Mutating a minibinder against the acid stress chaperone HdeA

The target is the acid stress chaperone HdeA from Alphaproteobacteria.

Target sequence: MPMRNSLFVLLSLVMAAGAASAEEASVDLAGIGGRTCAYWLSSRDHRQEGTVWIYGFWSGLNYVAVSSQQDQSKANDATMIAAVEAACKGKPSRILATAAWSAYIDSSGK

Starting binder sequence: SERLRRAAFSGFRDALELQFENLKRKLKKSGKLDEEFEDELDFIEEIMDELFDSNPGDEEQIEKALRMFRFFFQKLLRRAQ

This is the structural model for those sequences.
Amino acid sequence: MPMRNSLFVLLSLVMAAGAASAEEASVDLAGIGGRTCAYWLSSRDHRQEGTVWIYGFWSGLNYVAVSSQQDQSKANDATMIAAVEAACKGKPSRILATAAWSAYIDSSGK
Amino acid sequence: SERLRRAAFSGFRDALELQFENLKRKLKKSGKLDEEFEDELDFIEEIMDELFDSNPGDEEQIEKALRMFRFFFQKLLRRAQ
């Protein structure tokens, strides 16, 4: 029963662990960004589509960073994809967008 | 290919929507959004979604959506100040 808000409920239930913000989970992502990391890594076609999605996603985050005069991620393409893949392999049930967001934040600090 | 271009564009749009929603939600929790402005933002978000959902290769539509996003995102940032 994947209600639009079922992802938000799961993240809220992890509240005792201090896990990911429910705010990041509240955006309804219909495309591959809303699928699991396992889905992204499950086939060549899914990997290709998700990898291109990640490029767009990080480009959008950098666009927002410029628009708000904040630091951008300076990771190159290979480093970016490797970081998201590592985050995904550590927790394959994770939503791809969440893994990509986490990797971006880690790369854009300082 | 058109499929891969749509995926890249979808990723870009999702990032913008995520950050827009995060900032709006932060301001709502801090009491800096009134209901009328929140309704205005919801209407504009619907229009931006329509523009982004049209043809990903339509450079004019993409530019229009980005101008709207930039204008309203900066408006939110100013309210946070």

All structures and binding outcomes here are computed predictions, not measurements.

The first candidate changes the binder's alanine 7 to serine, aspartate 14 to valine and glutamine 19 to histidine in helix 1, and leucine 77 to isoleucine in helix 3. Ala7 grazes the target, Asp14 hydrogen-bonds to target Trp53, Gln19 lies against target Leu61, Val64 and Trp101, and Leu77 meets target Ser68. Computed binding goes down, and the starting design remains the parent. Ser7 gains a hydrogen bond, but Val14 cannot make the one to Trp53 and His19 leaves Trp101, losses that may outweigh the gain.

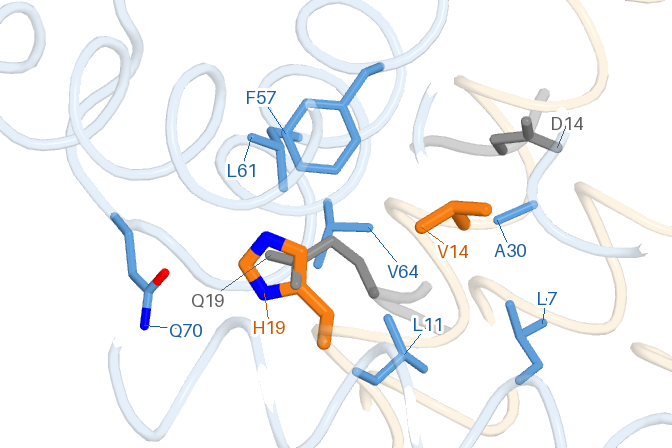
Aspartate 14 to valine and glutamine 19 to histidine near target Ala30, Phe57, Leu61 and Val64, with old side chains gray, new ones orange and the target blue. Throughout, dashed lines are the polar contacts of just the one model drawn; the text goes by what most predictions agree on, which may be fewer bonds.

The next candidate combines alanine 7 to isoleucine, asparagine 22 to leucine, glycine 57 to lysine and phenylalanine 73 to tyrosine. Ala7 and Asn22 only brush the target, Gly57 sits in a loop without contacts, and Phe73 rests on target Val64. The set is predicted to strengthen binding and becomes the parent. Ile7 packs against target Glu49, Val52 and Trp53, Leu22 against target Met15 and Trp101, and Tyr73 stays on Val64. Filling loose spots with hydrophobic side chains is the likely benefit, though no single mutation can claim it.

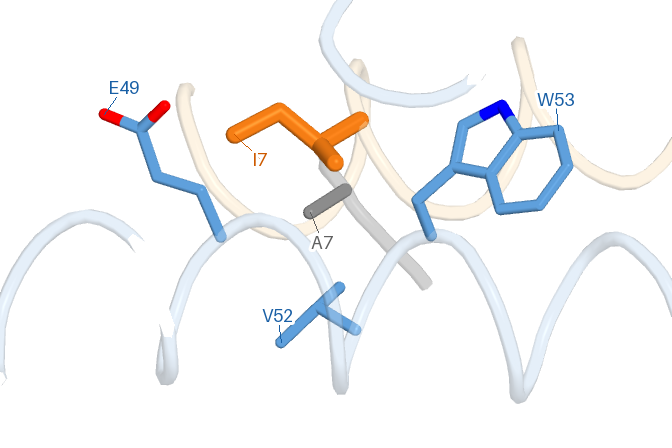
Alanine 7 to isoleucine beside target Glu49, Val52 and Trp53.

Isoleucine 7 to arginine comes with phenylalanine 12 to lysine, aspartate 14 to serine and, in helix 2, glutamate 45 to aspartate. Ile7 and Asp14 both engage target Trp53, Phe12 covers target Gly56, Ser59, Gly60 and Tyr63, and Glu45 is peripheral. Predicted binding falls sharply. Arg7 retains only Glu49, Lys12 loses Tyr63, and Ser14 lacks the hydrogen bond to Trp53. Charged groups probably suit these packing sites poorly.

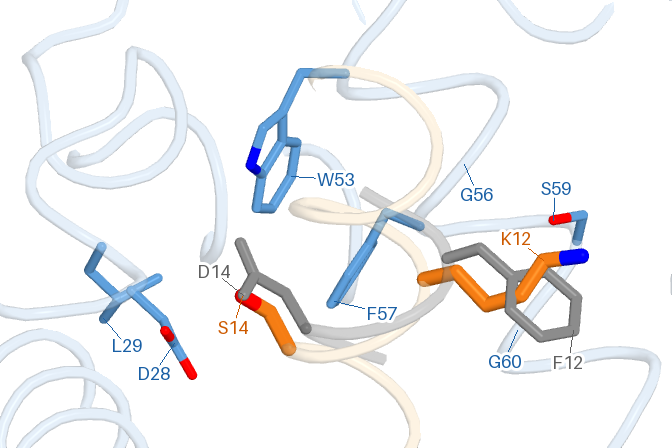
Phenylalanine 12 to lysine and aspartate 14 to serine near target Trp53, Gly56, Phe57 and Gly60.

Another candidate carries phenylalanine 20 to leucine, arginine 25 to lysine, glutamate 45 to aspartate and leucine 66 to methionine. Only Leu66, in helix 3, has a firm contact, with target Tyr63. The mutations are predicted to be harmless but no help, so the parent stays. Met66 preserves that contact and the others make no steady ones, which may explain the tolerance.

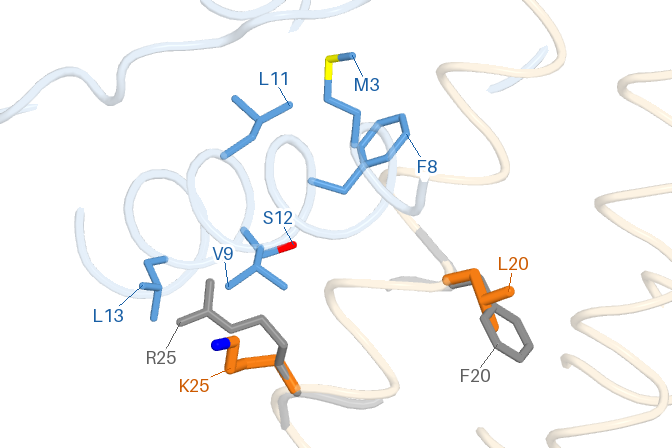
Arginine 25 to lysine and phenylalanine 20 to leucine near target Phe8, Leu11 and Ser12.

Leucine 16 to tryptophan is tried with glutamate 21 to methionine, phenylalanine 69 to methionine and arginine 70 to tryptophan. Leu16 and Phe69 meet target Val64 from different helices, Leu16 also touches target Gly60, and the other two are marginal. This is predicted to be very harmful. Trp16 trades Gly60 for target Tyr63, and Met69 loses contact. The large indole may disturb the fit around Val64.

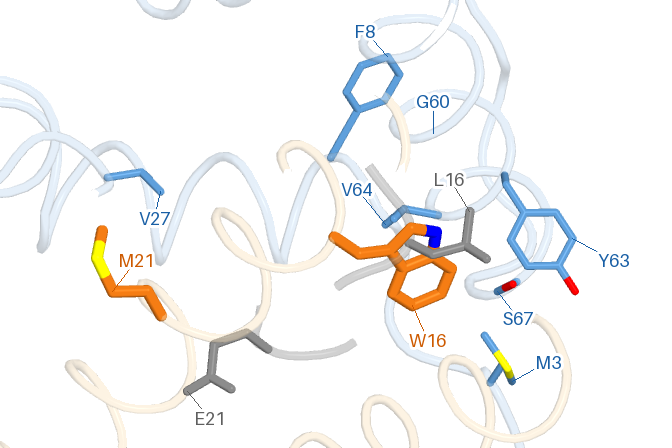
Leucine 16 to tryptophan and glutamate 21 to methionine with target Val27, Gly60, Tyr63 and Val64.

A further candidate has leucine 4 to isoleucine, phenylalanine 12 to glutamine and glutamine 19 to valine. These helix 1 residues lie on target Val52, the Gly56 to Tyr63 stretch, and Leu61, Val64 and Trp101, respectively. Computed binding declines. Ile4 keeps Val52, but Gln12 holds only a backbone hydrogen bond to Gly56, and the shorter Val19 misses Leu61. Lost packing is a plausible cause.

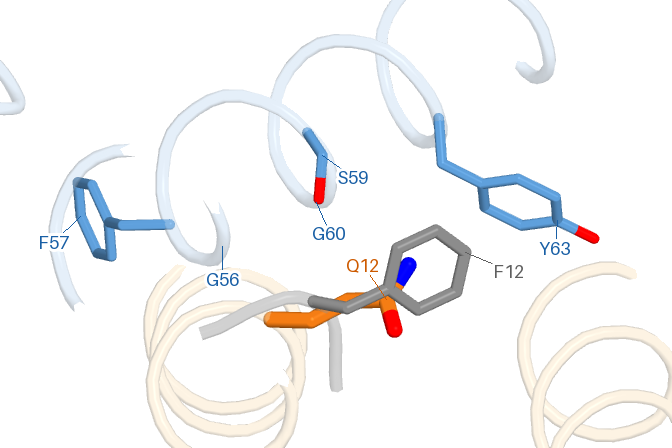
Phenylalanine 12 to glutamine over target Gly56, Ser59, Gly60 and Tyr63.

Leucine 4 to isoleucine returns with isoleucine 7 to leucine and phenylalanine 20 to leucine. Leu4 and Ile7 share target Val52, Ile7 also reaches target Glu49 and Trp53, and Phe20 is free of the target. The combination is predicted to weaken binding. Leu7 no longer packs against Trp53. Since Leu20 was tolerated earlier, side-chain branching at position 4 or 7 probably matters.

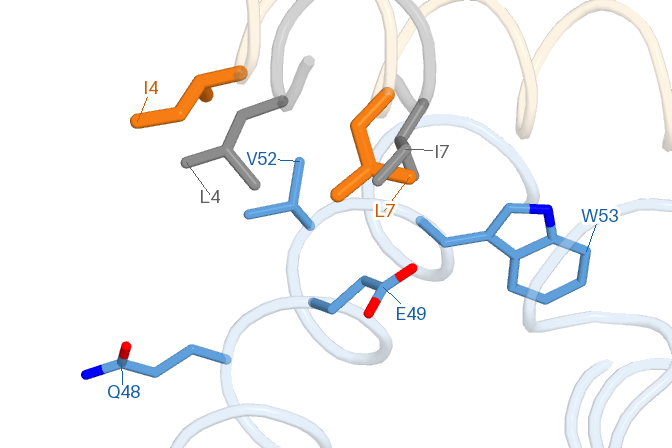
Isoleucine 7 to leucine and leucine 4 to isoleucine beside target Glu49, Val52 and Trp53.

Next come leucine 18 to phenylalanine in helix 1, and glutamine 61 to lysine and phenylalanine 72 to tyrosine in helix 3. Only Leu18 touches the target, at Leu11, Phe57 and Trp101. Computed binding goes up, making this the new parent. Phe18 sits against target Val27, Phe57 and Trp101, where a ring may fill the aromatic site better. The pose also shifts, and binder Arg25 now hydrogen-bonds to target Ser26. Lys61 and Tyr72 make no steady contact, though indirect effects remain possible.

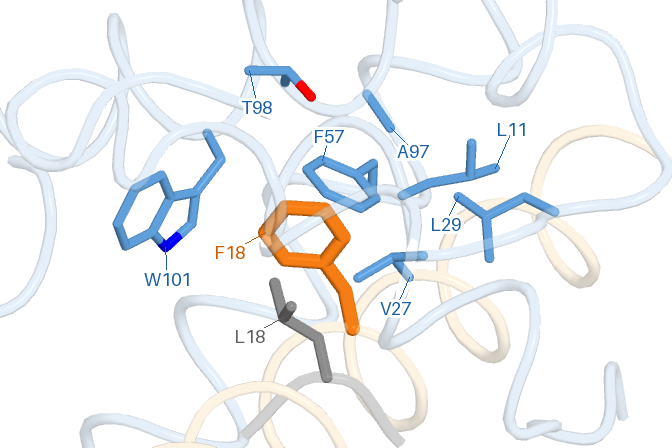
Leucine 18 to phenylalanine among target Val27, Phe57, Ala97 and Trp101.

Alanine 8 to tyrosine is paired with arginine 25 to lysine. Ala8 skims target Val52 and Gly56, while Arg25 hydrogen-bonds to the target loop at Glu23 and Ser26. The pair is predicted to diminish binding. Tyr8 gains contacts with target Tyr55, Gly56 and Ser59, but Lys25 loses the loop bonds. Lysine may have been tolerated earlier because Arg25 had no such bonds then.

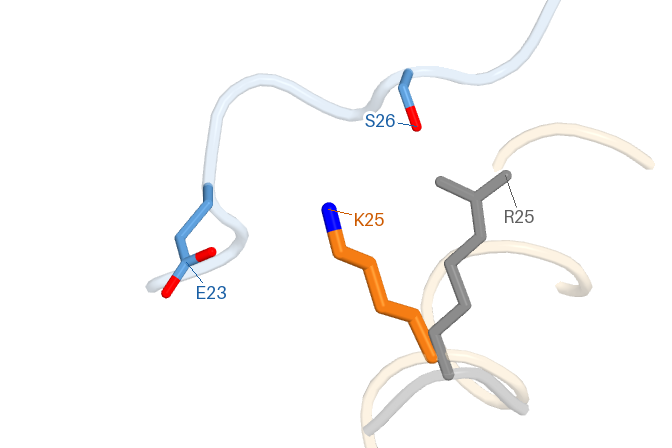
Arginine 25 to lysine beside target Glu23 and Ser26, with the old binder laid onto the new pose.

The following candidate makes glutamate 17 to lysine and glutamine 74 to asparagine. Glu17 lightly touches target Asp28 and Leu29, and Gln74 hydrogen-bonds to the backbone of target Ser67. These are predicted to be helpful and are carried forward. Asn74 keeps its bond, and Lys17 adds one to the backbone of Asp28. Replacing a negative charge with a positive one beside an aspartate may also contribute.

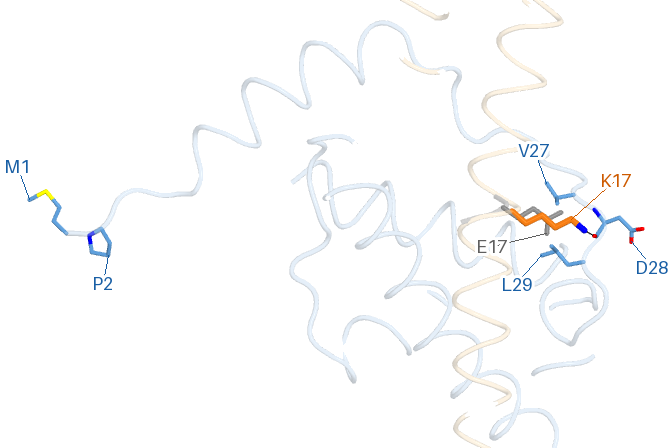
Glutamate 17 to lysine near target Val27, Asp28 and Leu29.

Phenylalanine 12 to asparagine joins glutamate 21 to aspartate and phenylalanine 69 to aspartate. The old residues pack on target Ser59, Gly60 and Tyr63, on Val27, and on Val64, respectively. Computed binding drops steeply. Asp21 keeps Val27, but Asn12 is left with hydrogen bonds to target Gly56, Asp69 makes no steady contact, and binder Leu16 loses its packing. Small polar groups apparently cannot replace these rings.

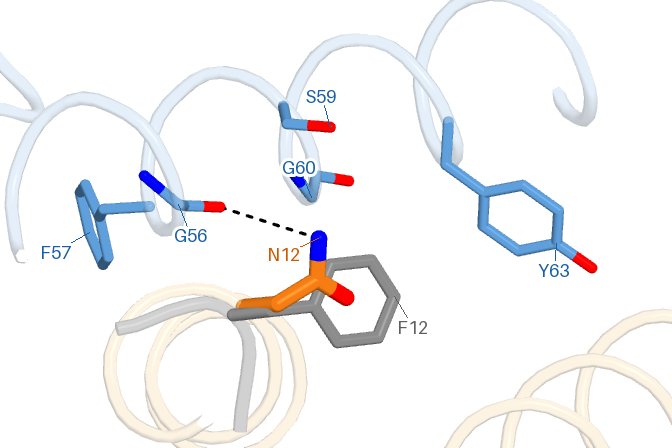
Phenylalanine 12 to asparagine near target Gly56, Ser59, Gly60 and Tyr63.

Phenylalanine 12 to tyrosine accompanies phenylalanine 18 to leucine. Phe12 lies over target Gly60, and Phe18 against target Val27, Phe57, Ala97 and Trp101. Binding is predicted to weaken. Tyr12 keeps the old contacts, whereas Leu18 gives up Val27 and Ala97. This supports a ring at position 18, although the added hydroxyl at 12 could share the cost.

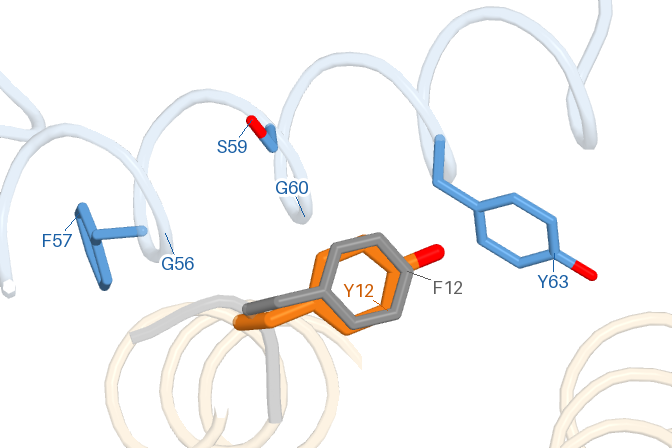
Phenylalanine 12 to tyrosine over target Gly56, Ser59, Gly60 and Tyr63.

Another candidate introduces leucine 4 to glutamine, alanine 8 to glycine and lysine 17 to arginine. Leu4 rests on target Val52, Ala8 grazes it, and Lys17 bonds to target Asp28. The changes are predicted to be harmful. Arg17 loses that bond, suggesting that positive charge alone is insufficient. Gln4 still meets Val52 but is more polar, and glycine may loosen the helix.

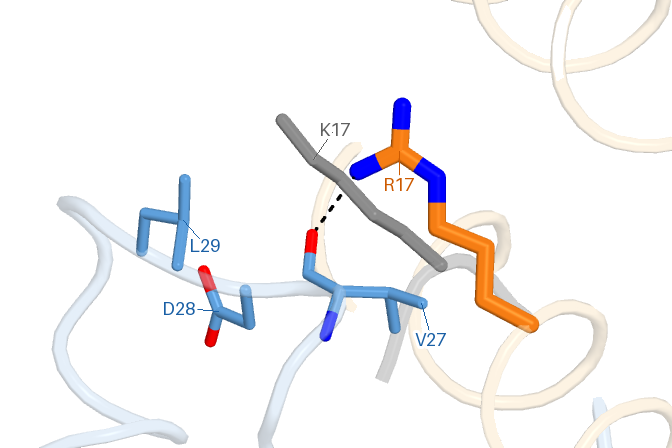
Lysine 17 to arginine near target Val27, Asp28 and Leu29.

Alanine 15 to leucine is combined with glutamate 21 to arginine. Ala15 nestles against target Phe57, Gly60 and Leu61, and Glu21 touches target Val27. Predicted binding is greatly diminished. No reliable pose emerges, so new contacts cannot be read, but the space around Ala15 may admit little more than a methyl group.

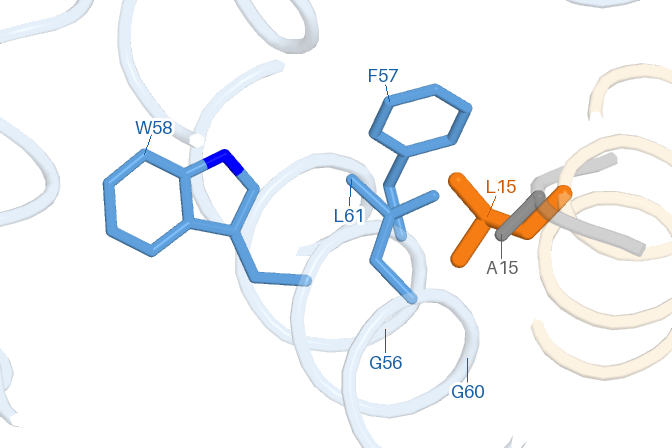
Alanine 15 to leucine near target Phe57, Gly60 and Leu61, with the variant laid onto the earlier design's pose.

Alanine 15 to methionine comes with phenylalanine 12 to leucine and glutamine 81 to glycine. Ala15 and Phe12 both contact target Gly60, while the terminal Gln81 makes no steady contact. Computed binding goes far down, again without a dependable pose. Both candidates that enlarge position 15 behave this way, which points to crowding, though neither isolates it.

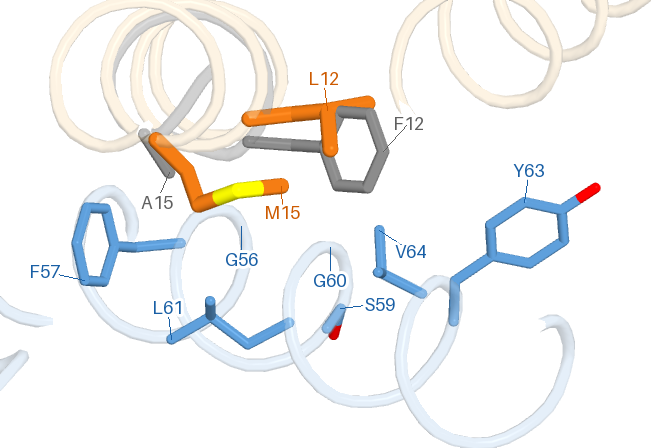
Alanine 15 to methionine and phenylalanine 12 to leucine near target Phe57, Gly60, Leu61 and Tyr63.

Leucine 4 to glutamate, alanine 8 to tryptophan, isoleucine 47 to threonine and arginine 70 to glutamate form the next candidate. Leu4 meets target Val52, Ala8 is barely engaged, Ile47 in helix 2 is uninvolved, and Arg70 now hydrogen-bonds to target Tyr63. The set is predicted to weaken binding. Trp8 adds packing on target Tyr55, Gly56 and Ser59, but Glu70 loses Tyr63 and Glu4 puts a charge against Val52, either of which may be costly.

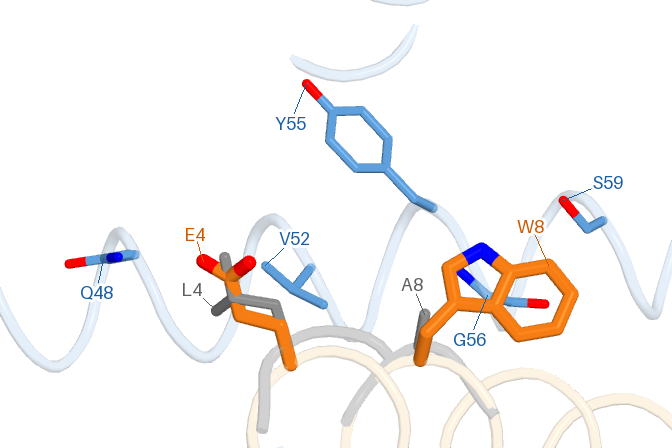
Alanine 8 to tryptophan and leucine 4 to glutamate near target Val52, Tyr55, Gly56 and Ser59.

Leucine 22 to tyrosine is tested with tyrosine 73 to leucine. Leu22 packs against target Trp101, and Tyr73 spans target Val64 and Ser68. The pair is predicted to be strongly harmful. Tyr22 leaves Trp101, Leu73 misses Ser68, and binder Leu16 slips off Val64. One replacement may be too bulky and the other too short.

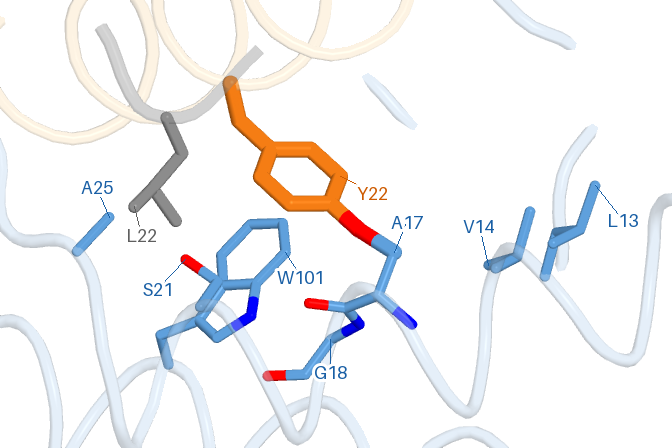
Leucine 22 to tyrosine near target Val14, Ala25 and Trp101.

Leucine 16 to asparagine goes with arginine 70 to phenylalanine and glutamine 81 to arginine. Leu16 covers target Gly60 and Val64, Arg70 engages target Tyr63 and Ser67, and Gln81 is free. Computed binding falls a long way. Phe70 packs well but cannot hydrogen-bond to Tyr63, Asn16 scarcely reaches Val64, and binder Phe69 loses it too. Weakened hydrophobic cover of Val64 is a likely cause.

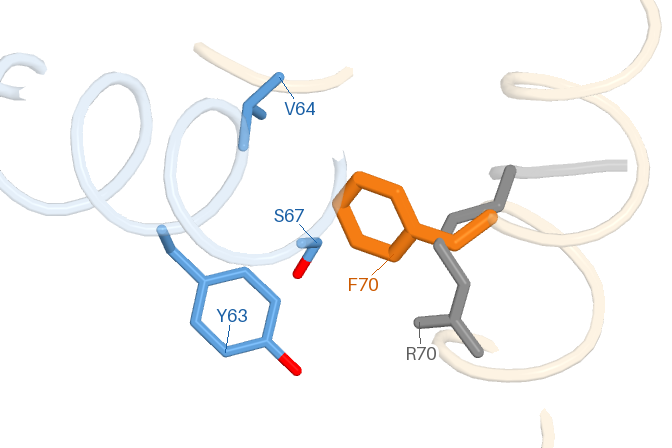
Arginine 70 to phenylalanine beside target Tyr63, Val64 and Ser67.

The best design is the parent that gained Lys17 and Asn74, retaining Ile7, Phe18, Leu22, Lys57, Lys61, Tyr72 and Tyr73 from earlier candidates. It is predicted to bind far better than the start, with a confidently modelled interface.

Final binder sequence: SERLRRIAFSGFRDALKFQFELLKRKLKKSGKLDEEFEDELDFIEEIMDELFDSNPKDEEKIEKALRMFRFYYNKLLRRAQ

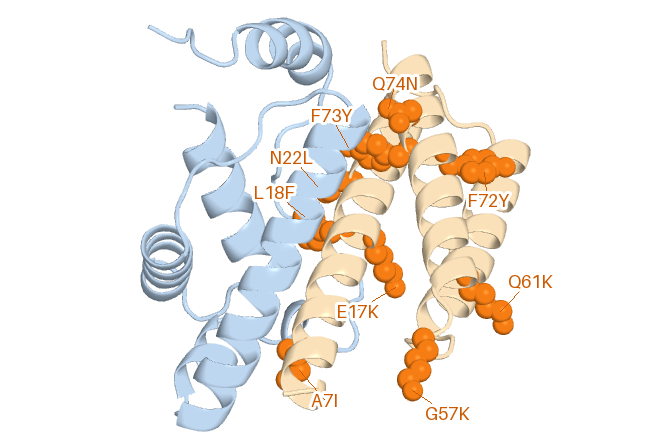
The whole final complex, with the target pale blue, the binder pale orange and side chains that differ from the start as orange spheres.

The predictions favor a binder whose first helix lays closely fitted hydrophobic side chains along HdeA: leucine at 4 and isoleucine at 7 by target Val52 and Trp53, phenylalanine at 12 and a small alanine at 15 over target Gly60, and phenylalanine at 18 and leucine at 22 against target Trp101. Binder Leu16, Gln19, Phe69 and Tyr73 enclose target Val64. Hydrogen bonds complete the fit, from binder Asp14, Lys17, Arg25, Arg70 and Asn74 to target Trp53, Asp28, Ser26, Tyr63 and Ser67, respectively. Because the mutations came in groups, each preference is an inference, but the predictions argue against enlarging position 15, placing polar groups at 12, 16 or 69, and giving up established hydrogen bonds for extra bulk.